Antibody Fv substitutions against an HTH hxlR-type domain-containing protein

Target, the HTH hxlR-type domain-containing protein: MGIKKFLQSYYVETLLFLHRVEKTRHRDIAIRIASRGTLTNVLNSLLQEGLIAREIEVNAKPIRSYYSITDRGRTVAEKLNEIKYIMIEQSSRFQSQEQVGD

Starting Fv, with heavy (HC) and light (LC) chains each numbered sequentially: VH: EVQLQESGPSLVKPSQTLSLTCSVTGVSIEYELVNWIRKFPGNKFEYMGYILFSDDASYNPSLKSRISFTRDTSKNQFYLKLNSVTTEDTATYYCAIKKNKIWGAGTTVTVSS VL: DVVMTQSPVSLPVSLGDQASISCRSSQSLYKPYNGNQLHWFLQKPGQSPKLLIYKASNRASGVPDRFSGSGSGTDFTFKISRVEAEDLGVYFCFQSYSTPYTFGGGTKLEIK

Backbone model:
Amino acid sequence: MGIKKFLQSYYVETLLFLHRVEKTRHRDIAIRIASRGTLTNVLNSLLQEGLIAREIEVNAKPIRSYYSITDRGRTVAEKLNEIKYIMIEQSSRFQSQEQVGD
Amino acid sequence: EVQLQESGPSLVKPSQTLSLTCSVTGVSIEYELVNWIRKFPGNKFEYMGYILFSDDASYNPSLKSRISFTRDTSKNQFYLKLNSVTTEDTATYYCAIKKNKIWGAGTTVTVSS
Amino acid sequence: DVVMTQSPVSLPVSLGDQASISCRSSQSLYKPYNGNQLHWFLQKPGQSPKLLIYKASNRASGVPDRFSGSGSGTDFTFKISRVEAEDLGVYFCFQSYSTPYTFGGGTKLEIK
């Protein structure tokens, strides 16, 4: 997947959402990401890249599968947030923000 | 600065329901995953469970159906209810966020007749 | 449940000594792309727990470099290179590999 397509697609939105919330179900992602049935393909691509993981929560009722961000995914998400901040804020000073979890 | 503070009764009688509030300042809880943990006399910790931003929750099986977590994003607060308490529920109760980096000060609850 | 076995229960030291604490889990805590889900906390008297080490070997922000962690899978070690008076308290390992998450029994670091 090319970088330009990745940056302007549901892939970035999905990864950044999982970075913010840490863990959630498919339906919670679909509510917040404009989807026309492509979300399954987005999630499968992110899983294949090792940016997210699927986890089973046996203590939920009923037993549920969740998507969560991995360390690799968090690293990518933090860089994407830096890019997003620069492009939106037009800051004259280039500063990395300290992200939660490092 | 992000701060958490637990509040509620310090004394509860057996068979009653324990209700605790975790008040959060310095960050919106809208997207936060919140952990509940308690520490028994004798330095034993028990992880009670968590509540997700979606209101989905995971509970320690040791607490079975006695426990529930809720939240109110408009008040920036999380809530714990523990039904049918016994003296074994005497503990210091904590809430924590940011993958357990930020903890409240804790509130000690004694269950006694 | 993942059982966390921590040793020793009590660790008397002199100031300036090295301290070493062991934590063993009943199953591997490693997650692909996510590392070892083993963390170390310190609780000083009258205070809430403070995260020192996350994912076995990473120091939390603001934690002095005399604190370190190592190990993987089922065997983990926490070390203080030179104990200071402010380091006294009870140390706990904690696993976030699977629910219910569990703590070790604690190690009290105290002055001889």

All structures and binding outcomes here are computed predictions, not measurements.

1. As for tyrosine in place of HC Lys99 (CDR-H3) and serine in place of LC Thr99 (CDR-L3), the binder ends up with worse predicted binding. The tyrosine replaces a like-charge approach to target Arg74 with a hydrogen bond. The serine, however, gives up threonine's packing on target Glu57 and its hydrogen bonds to Glu57 and Asn59, which may outweigh that benefit. The starting design remains the incumbent, the best so far.

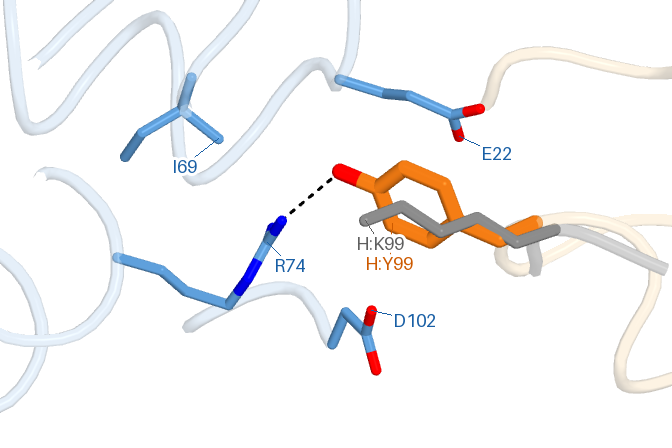
Tyrosine (orange) in place of HC Lys99 (gray), with target Glu22, Ile69, Arg74 and Asp102 (blue). In every panel, a dashed line is a polar contact in that particular model; the text follows the consensus of the predictions, so the two can differ.

2. Tryptophan in place of HC Phe53 (CDR-H2) and arginine in place of HC Lys99 bring a predicted gain in complex formation. Tryptophan keeps the packing on target Phe17, Val21, Thr24 and Asp28, and its ring, able to donate a hydrogen bond, now forms one with Thr24. Arginine still lies against target Glu22 and also packs on Arg74, despite their like charges. Either could be responsible, and both enter the new incumbent.

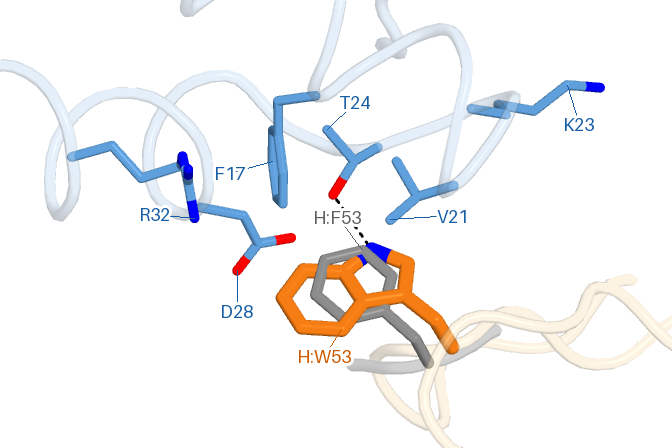
Tryptophan in place of HC Phe53, with target Phe17, Val21, Thr24 and Asp28.

3. Introduced together, aspartate in place of HC Leu33 (CDR-H1) and histidine in place of HC Ser58 (CDR-H2) are a large setback for predicted binding. Leucine packs on target Glu22, whereas aspartate, an acid facing an acid, hardly reaches it. The bulkier histidine rests on target Tyr66 and abandons serine's hydrogen bond to Glu57, which also loses its bond from HC Tyr50. Neither is kept.

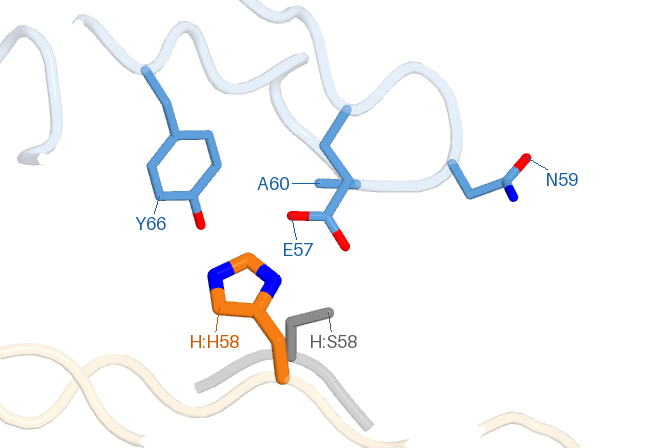
Histidine in place of HC Ser58, with target Glu57, Asn59 and Tyr66.

4. With lysine in place of both HC Tyr31 (CDR-H1) and LC Tyr101 (CDR-L3), the binder ends up with far worse predicted binding. Tyr31 lies on target Arg20 and Val21 in a helix; lysine loses Val21 and brings a positive charge up to Arg20, a likely repulsion. LC Tyr101 only grazes target Lys23, and its replacement makes no lasting contact. HC Tyr50 and Ser58 also let go of target Glu57. The incumbent stands.

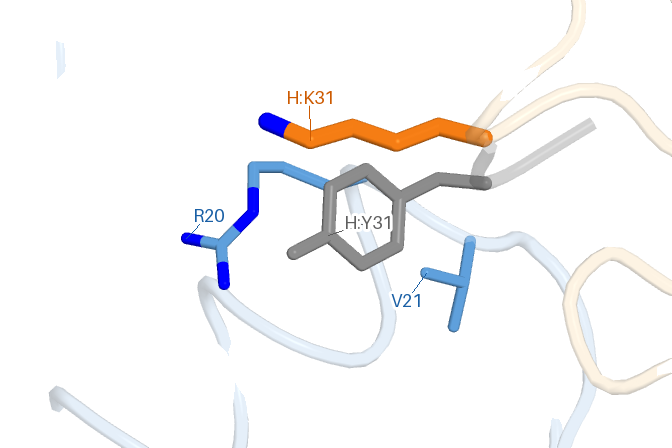
Lysine in place of HC Tyr31, with target Arg20 and Val21.

5. Asparagine in place of HC Asp56 (CDR-H2) and methionine in place of LC Tyr33 (CDR-L1) bring a large predicted loss in complex formation. Asp56 forms salt bridges with target Arg25 and Arg64 and hydrogen-bonds to Tyr66; neutral asparagine keeps only a hydrogen bond to Arg25. Methionine still touches target Gly50 but loses the packing on Thr70 and Arg72 and the backbone hydrogen bonds to Asp71 and Arg72. Each chain thus loses a foothold, and both substitutions are dropped.

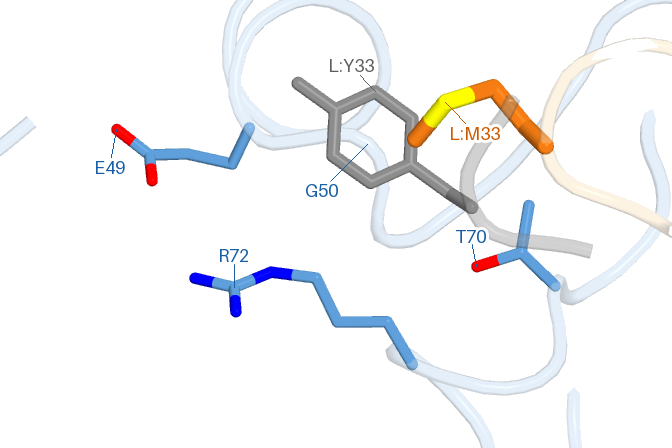
Methionine in place of LC Tyr33, with target Gly50, Thr70 and Arg72.

6. Introduced into the incumbent, asparagine in place of both HC Tyr59 (CDR-H2) and LC Tyr33 is a neutral change for predicted binding. Packing is lost on target Lys61 and Arg72, respectively. Yet HC Asn59 keeps the backbone hydrogen bond to target Asn59, and LC Asn33 keeps those to target Asp71 and Arg72. Main-chain pairing may therefore matter more than the rings at these positions. The incumbent is unchanged.

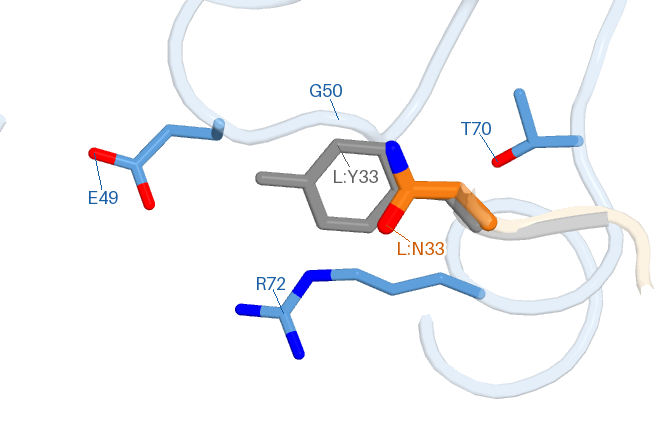
Asparagine in place of LC Tyr33, with target Gly50, Thr70 and Arg72.

7. As for tryptophan in place of HC Tyr31 and leucine in place of LC Tyr33, the binder is predicted to bind about as well as before. The larger ring adds target Phe17 and Arg32 to the packing on Arg20 and Val21. Leucine loses target Arg72 but holds Gly50, Thr70 and the backbone bond to Asp71. The effects may each be small or may cancel. Neither is carried forward.

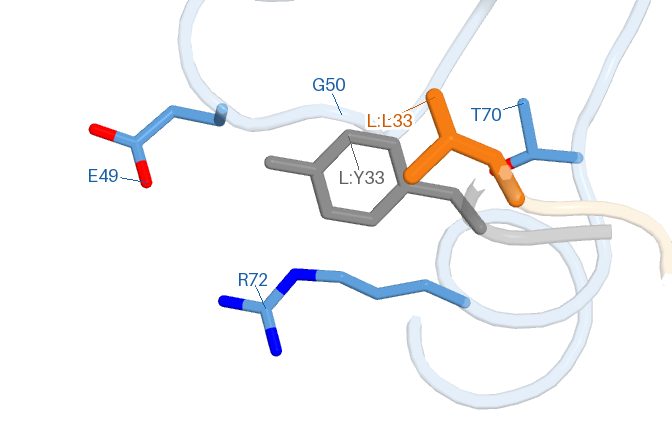
Leucine in place of LC Tyr33, with target Gly50, Thr70 and Arg72.

8. Valine in place of HC Leu52 (CDR-H2) and glycine in place of LC Asn34 (CDR-L1) bring a predicted loss in complex formation. Valine seems too short to reproduce leucine's packing on target Lys23 and Tyr66, and HC Asp56 loses Tyr66 too. Glycine has no side chain to pack on target Thr70 or hydrogen-bond to the Asp71 backbone as asparagine does. The incumbent stays.

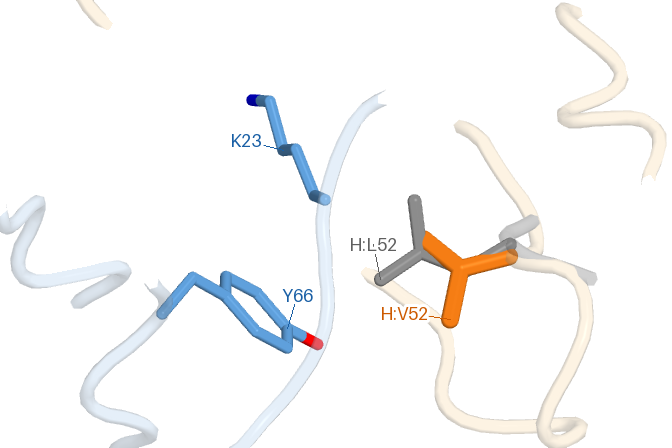
Valine in place of HC Leu52, with target Lys23 and Tyr66.

9. Introduced together, histidine in place of HC Trp53 and threonine in place of LC Lys55 (CDR-L2) are an improvement for predicted binding. The smaller ring keeps target Val21 and the hydrogen bond to Thr24, though here it loses Phe17 and Asp28. Threonine gives up a salt bridge with target Asp71 but also removes a positive charge near Arg74. That relief might help, but the contacts do not clearly explain the gain. Both join the incumbent.

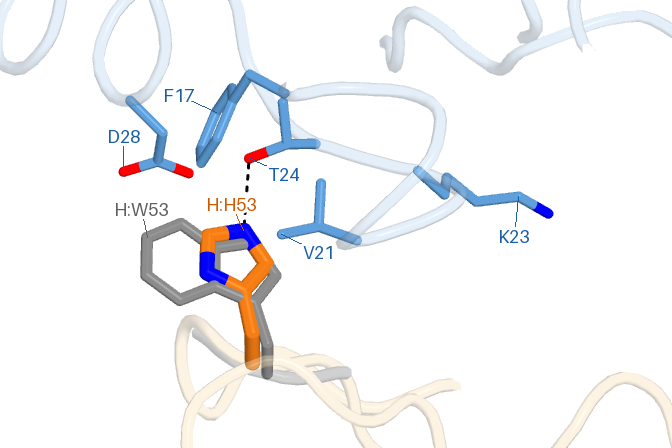
Histidine in place of HC Trp53, with target Phe17, Val21, Thr24 and Asp28.

10. With asparagine in place of HC Asp56 and serine in place of LC Thr55, predicted binding ends up about where it was. Asparagine only packs on target Arg25, losing the salt bridges and the Tyr66 contact, while serine gains a hydrogen bond to target Asp71. Either serine compensates, or asparagine is tolerable and the loss in round 5 owes much to the methionine. Neither is adopted.

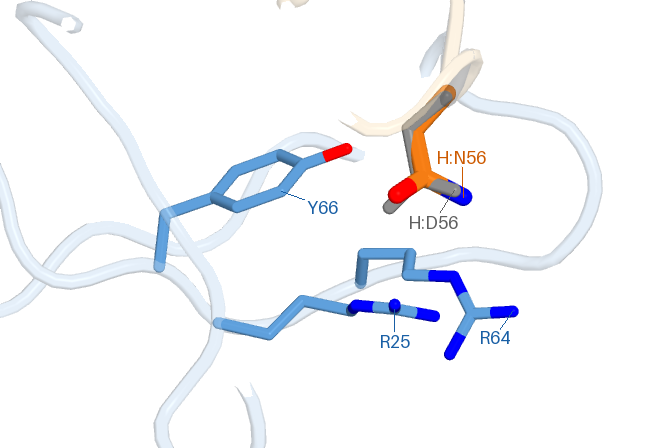
Asparagine in place of HC Asp56, with target Arg25, Arg64 and Tyr66.

11. Asparagine in place of HC Ser54 (CDR-H2) and aspartate in place of LC Asn34 bring a predicted gain in complex formation. The longer asparagine hydrogen-bonds to target Asp28, which serine scarcely reaches. Aspartate preserves the contacts with target Thr70 and the Asp71 backbone and adds a salt bridge to Arg74, although it sits near the like-charged Glu55. Both additions plausibly help, and the pair forms the new incumbent.

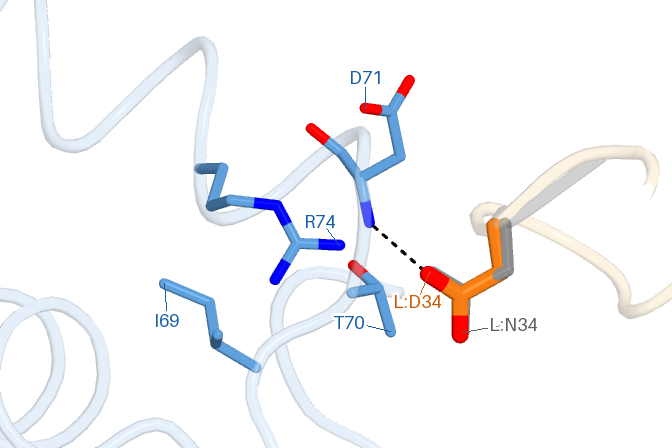
Aspartate in place of LC Asn34, with target Thr70, Asp71 and Arg74.

12. Introduced into the incumbent, tryptophan in place of HC Asp56 and arginine in place of LC Lys31 (CDR-L1) are a large setback for predicted binding. Tryptophan merely packs on target Arg25, forfeiting the salt bridges and Tyr66, and nearby HC contacts with target Glu57 and Asn59 disappear. Arginine retains lysine's charge but not its salt bridge to target Glu55, suggesting that geometry matters too. Both are discarded.

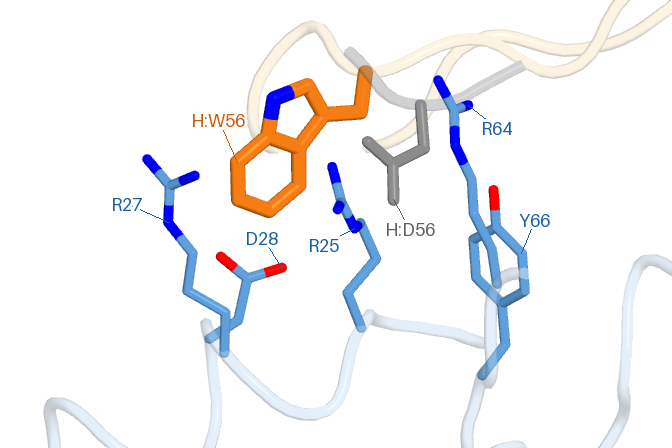
Tryptophan in place of HC Asp56, with target Arg25, Arg64 and Tyr66.

13. As for glycine in place of HC Tyr31 and leucine in place of LC Asp34, the binder ends up with worse predicted binding. Glycine leaves target Arg20 and Val21 almost untouched. Leucine packs on target Ala53, Glu55 and Thr70, but its nonpolar side chain cannot bond to Arg74 or the Asp71 backbone. Neighboring LC Tyr33 also loses target Thr70 and Asp71. The incumbent is retained.

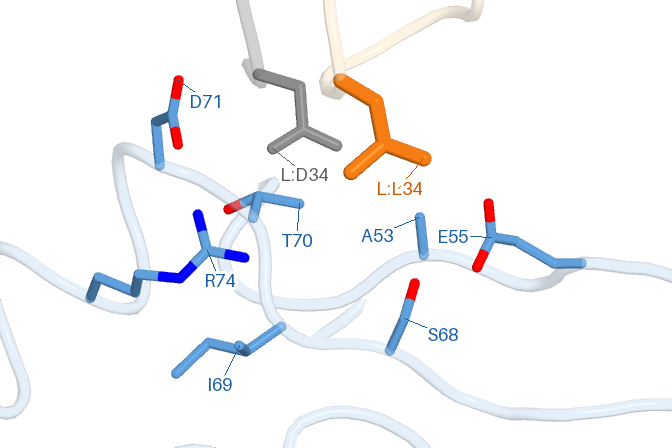
Leucine in place of LC Asp34, with target Ala53, Glu55, Thr70, Asp71 and Arg74.

14. Aspartate in place of HC Asn54 and lysine in place of HC Asp56 bring a large predicted loss in complex formation. The new aspartate forms a salt bridge with target Arg25, but trades the hydrogen bond to Asp28 for a like-charge approach. Lysine puts a positive charge beside target Arg25 and Arg64, where an acid had paired with them. Repulsion at either position could contribute. Neither is kept.

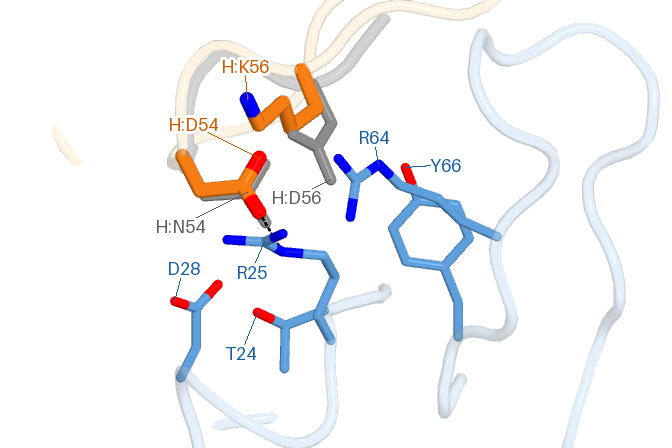
Aspartate in place of HC Asn54 and lysine in place of HC Asp56, with target Arg25, Asp28 and Arg64.

15. Introduced together, tyrosine in place of HC Asp56 and asparagine in place of LC Thr99 are a large setback for predicted binding. Tyrosine packs on target Tyr66 and hydrogen-bonds to Glu57, but leaves Arg25 and Arg64 without their acidic partner. Asparagine holds neither target Glu57 nor Asn59. As with serine in round 1, a polar side chain alone does not seem to replace the branched threonine. The incumbent stands.

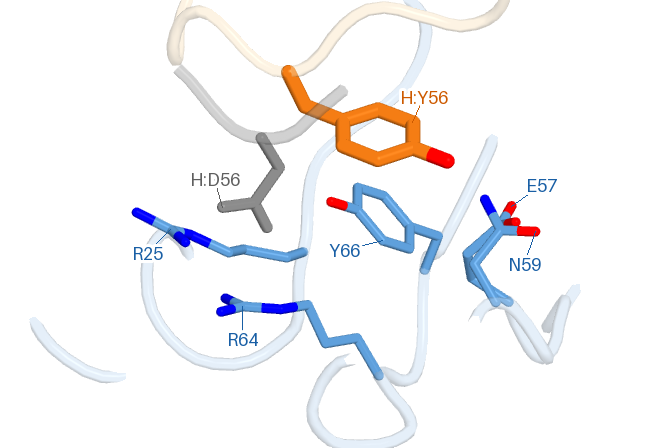
Tyrosine in place of HC Asp56, with target Arg25, Glu57, Arg64 and Tyr66.

16. With tryptophan in place of LC Tyr33 and isoleucine in place of LC Pro100 (CDR-L3), the binder is expected to bind worse. Direct contacts do not explain this: tryptophan reproduces those of tyrosine, and isoleucine, like proline, only brushes target Asn59. Elsewhere, LC Lys31 loses its salt bridge to target Glu55 and HC Tyr59 its backbone bond to target Asn59, perhaps through shifted loops. Both substitutions are dropped.

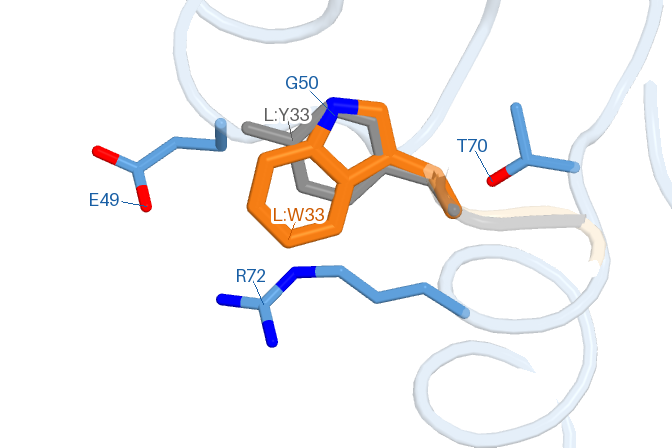
Tryptophan in place of LC Tyr33, with target Gly50, Thr70 and Arg72.

17. Arginine in place of HC Tyr31 and phenylalanine in place of HC Tyr50 (CDR-H2) bring a large predicted loss in complex formation. Arginine keeps the packing on target Arg20 and Val21 but, like lysine in round 4, sets a positive charge against Arg20. Phenylalanine packs on target Lys23 and Tyr66, yet lacks the hydroxyl for tyrosine's hydrogen bonds to Lys23 and Glu57. HC Asp56 also loses bonds to target Arg64 and Tyr66, though it gains Arg27. The incumbent stays.

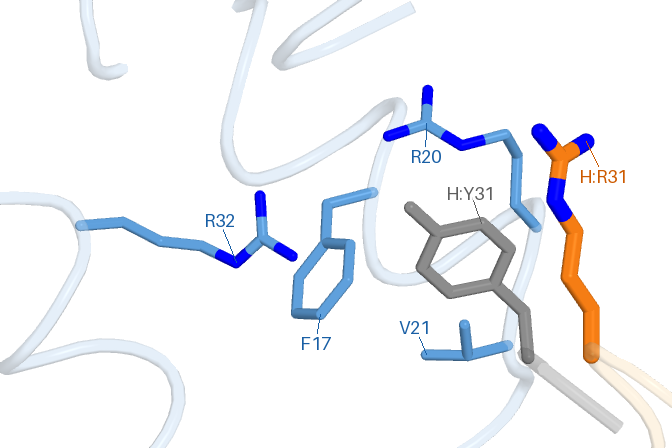
Arginine in place of HC Tyr31, with target Phe17, Arg20, Val21 and Arg32.

18. Introduced into the incumbent, serine in place of HC Asp56 and leucine in place of HC Arg99 are a large setback for predicted binding. Short, uncharged serine loses the salt bridges and hardly meets target Arg25 or Tyr66. Leucine packs on target Glu22 and Arg74 without a like charge, so serine is the likelier cause, although LC Tyr33 also loses its backbone bond to target Asp71. Neither is adopted.

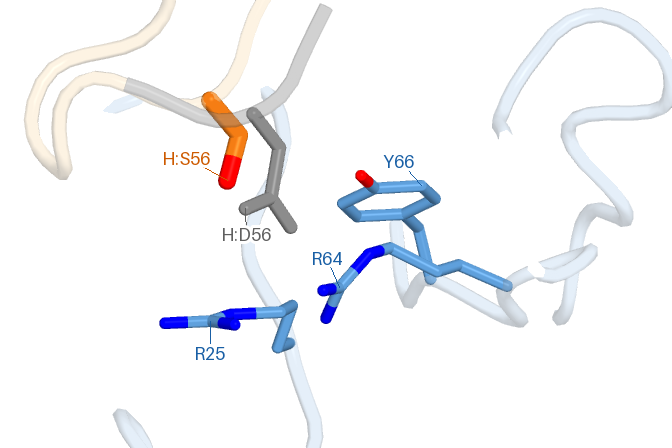
Serine in place of HC Asp56, with target Arg25, Arg64 and Tyr66.

The best design is the incumbent from round 11, with HC His53, Asn54 and Arg99 and LC Asp34 and Thr55. It is predicted to bind far better than the starting design, with a confidently modelled interface.

Final Fv: VH: EVQLQESGPSLVKPSQTLSLTCSVTGVSIEYELVNWIRKFPGNKFEYMGYILHNDDASYNPSLKSRISFTRDTSKNQFYLKLNSVTTEDTATYYCAIKRNKIWGAGTTVTVSS VL: DVVMTQSPVSLPVSLGDQASISCRSSQSLYKPYDGNQLHWFLQKPGQSPKLLIYTASNRASGVPDRFSGSGSGTDFTFKISRVEAEDLGVYFCFQSYSTPYTFGGGTKLEIK

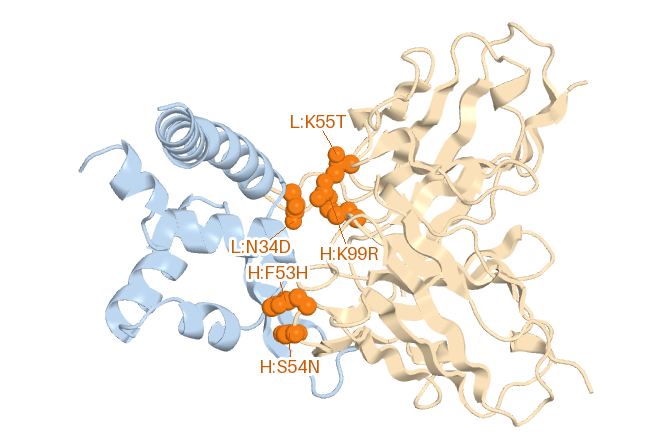
The final complex, with the target pale blue, the binder pale orange and side chains that differ from the start as orange spheres.

Substitutions were made in pairs, so preferences at single positions are inferences. The predictions favor an interface built around CDR-H2: a ring that can hydrogen-bond to target Thr24 at HC position 53, a neutral amide at 54 for target Asp28, and leucine at 52 against target Lys23 and Tyr66. HC position 56 suits aspartate, facing target Arg25 and Arg64; only asparagine is ever tolerated instead, and only in one pairing. The hydroxyls of HC Tyr50, HC Ser58 and LC Thr99 serve target Glu57, and an aromatic at HC position 31 covers target Arg20 and Val21.

On the LC, the predictions favor Lys31 for target Glu55 and Asp34 for target Arg74. LC position 33 accepts tyrosine, asparagine or leucine, each preserving a backbone bond to target Asp71. They disfavor positive charge at HC position 31 or 56, bulky rings at HC position 56, truncating side chains that pack, and changes that loosen the hydrogen bonds to target Glu57 and Asn59.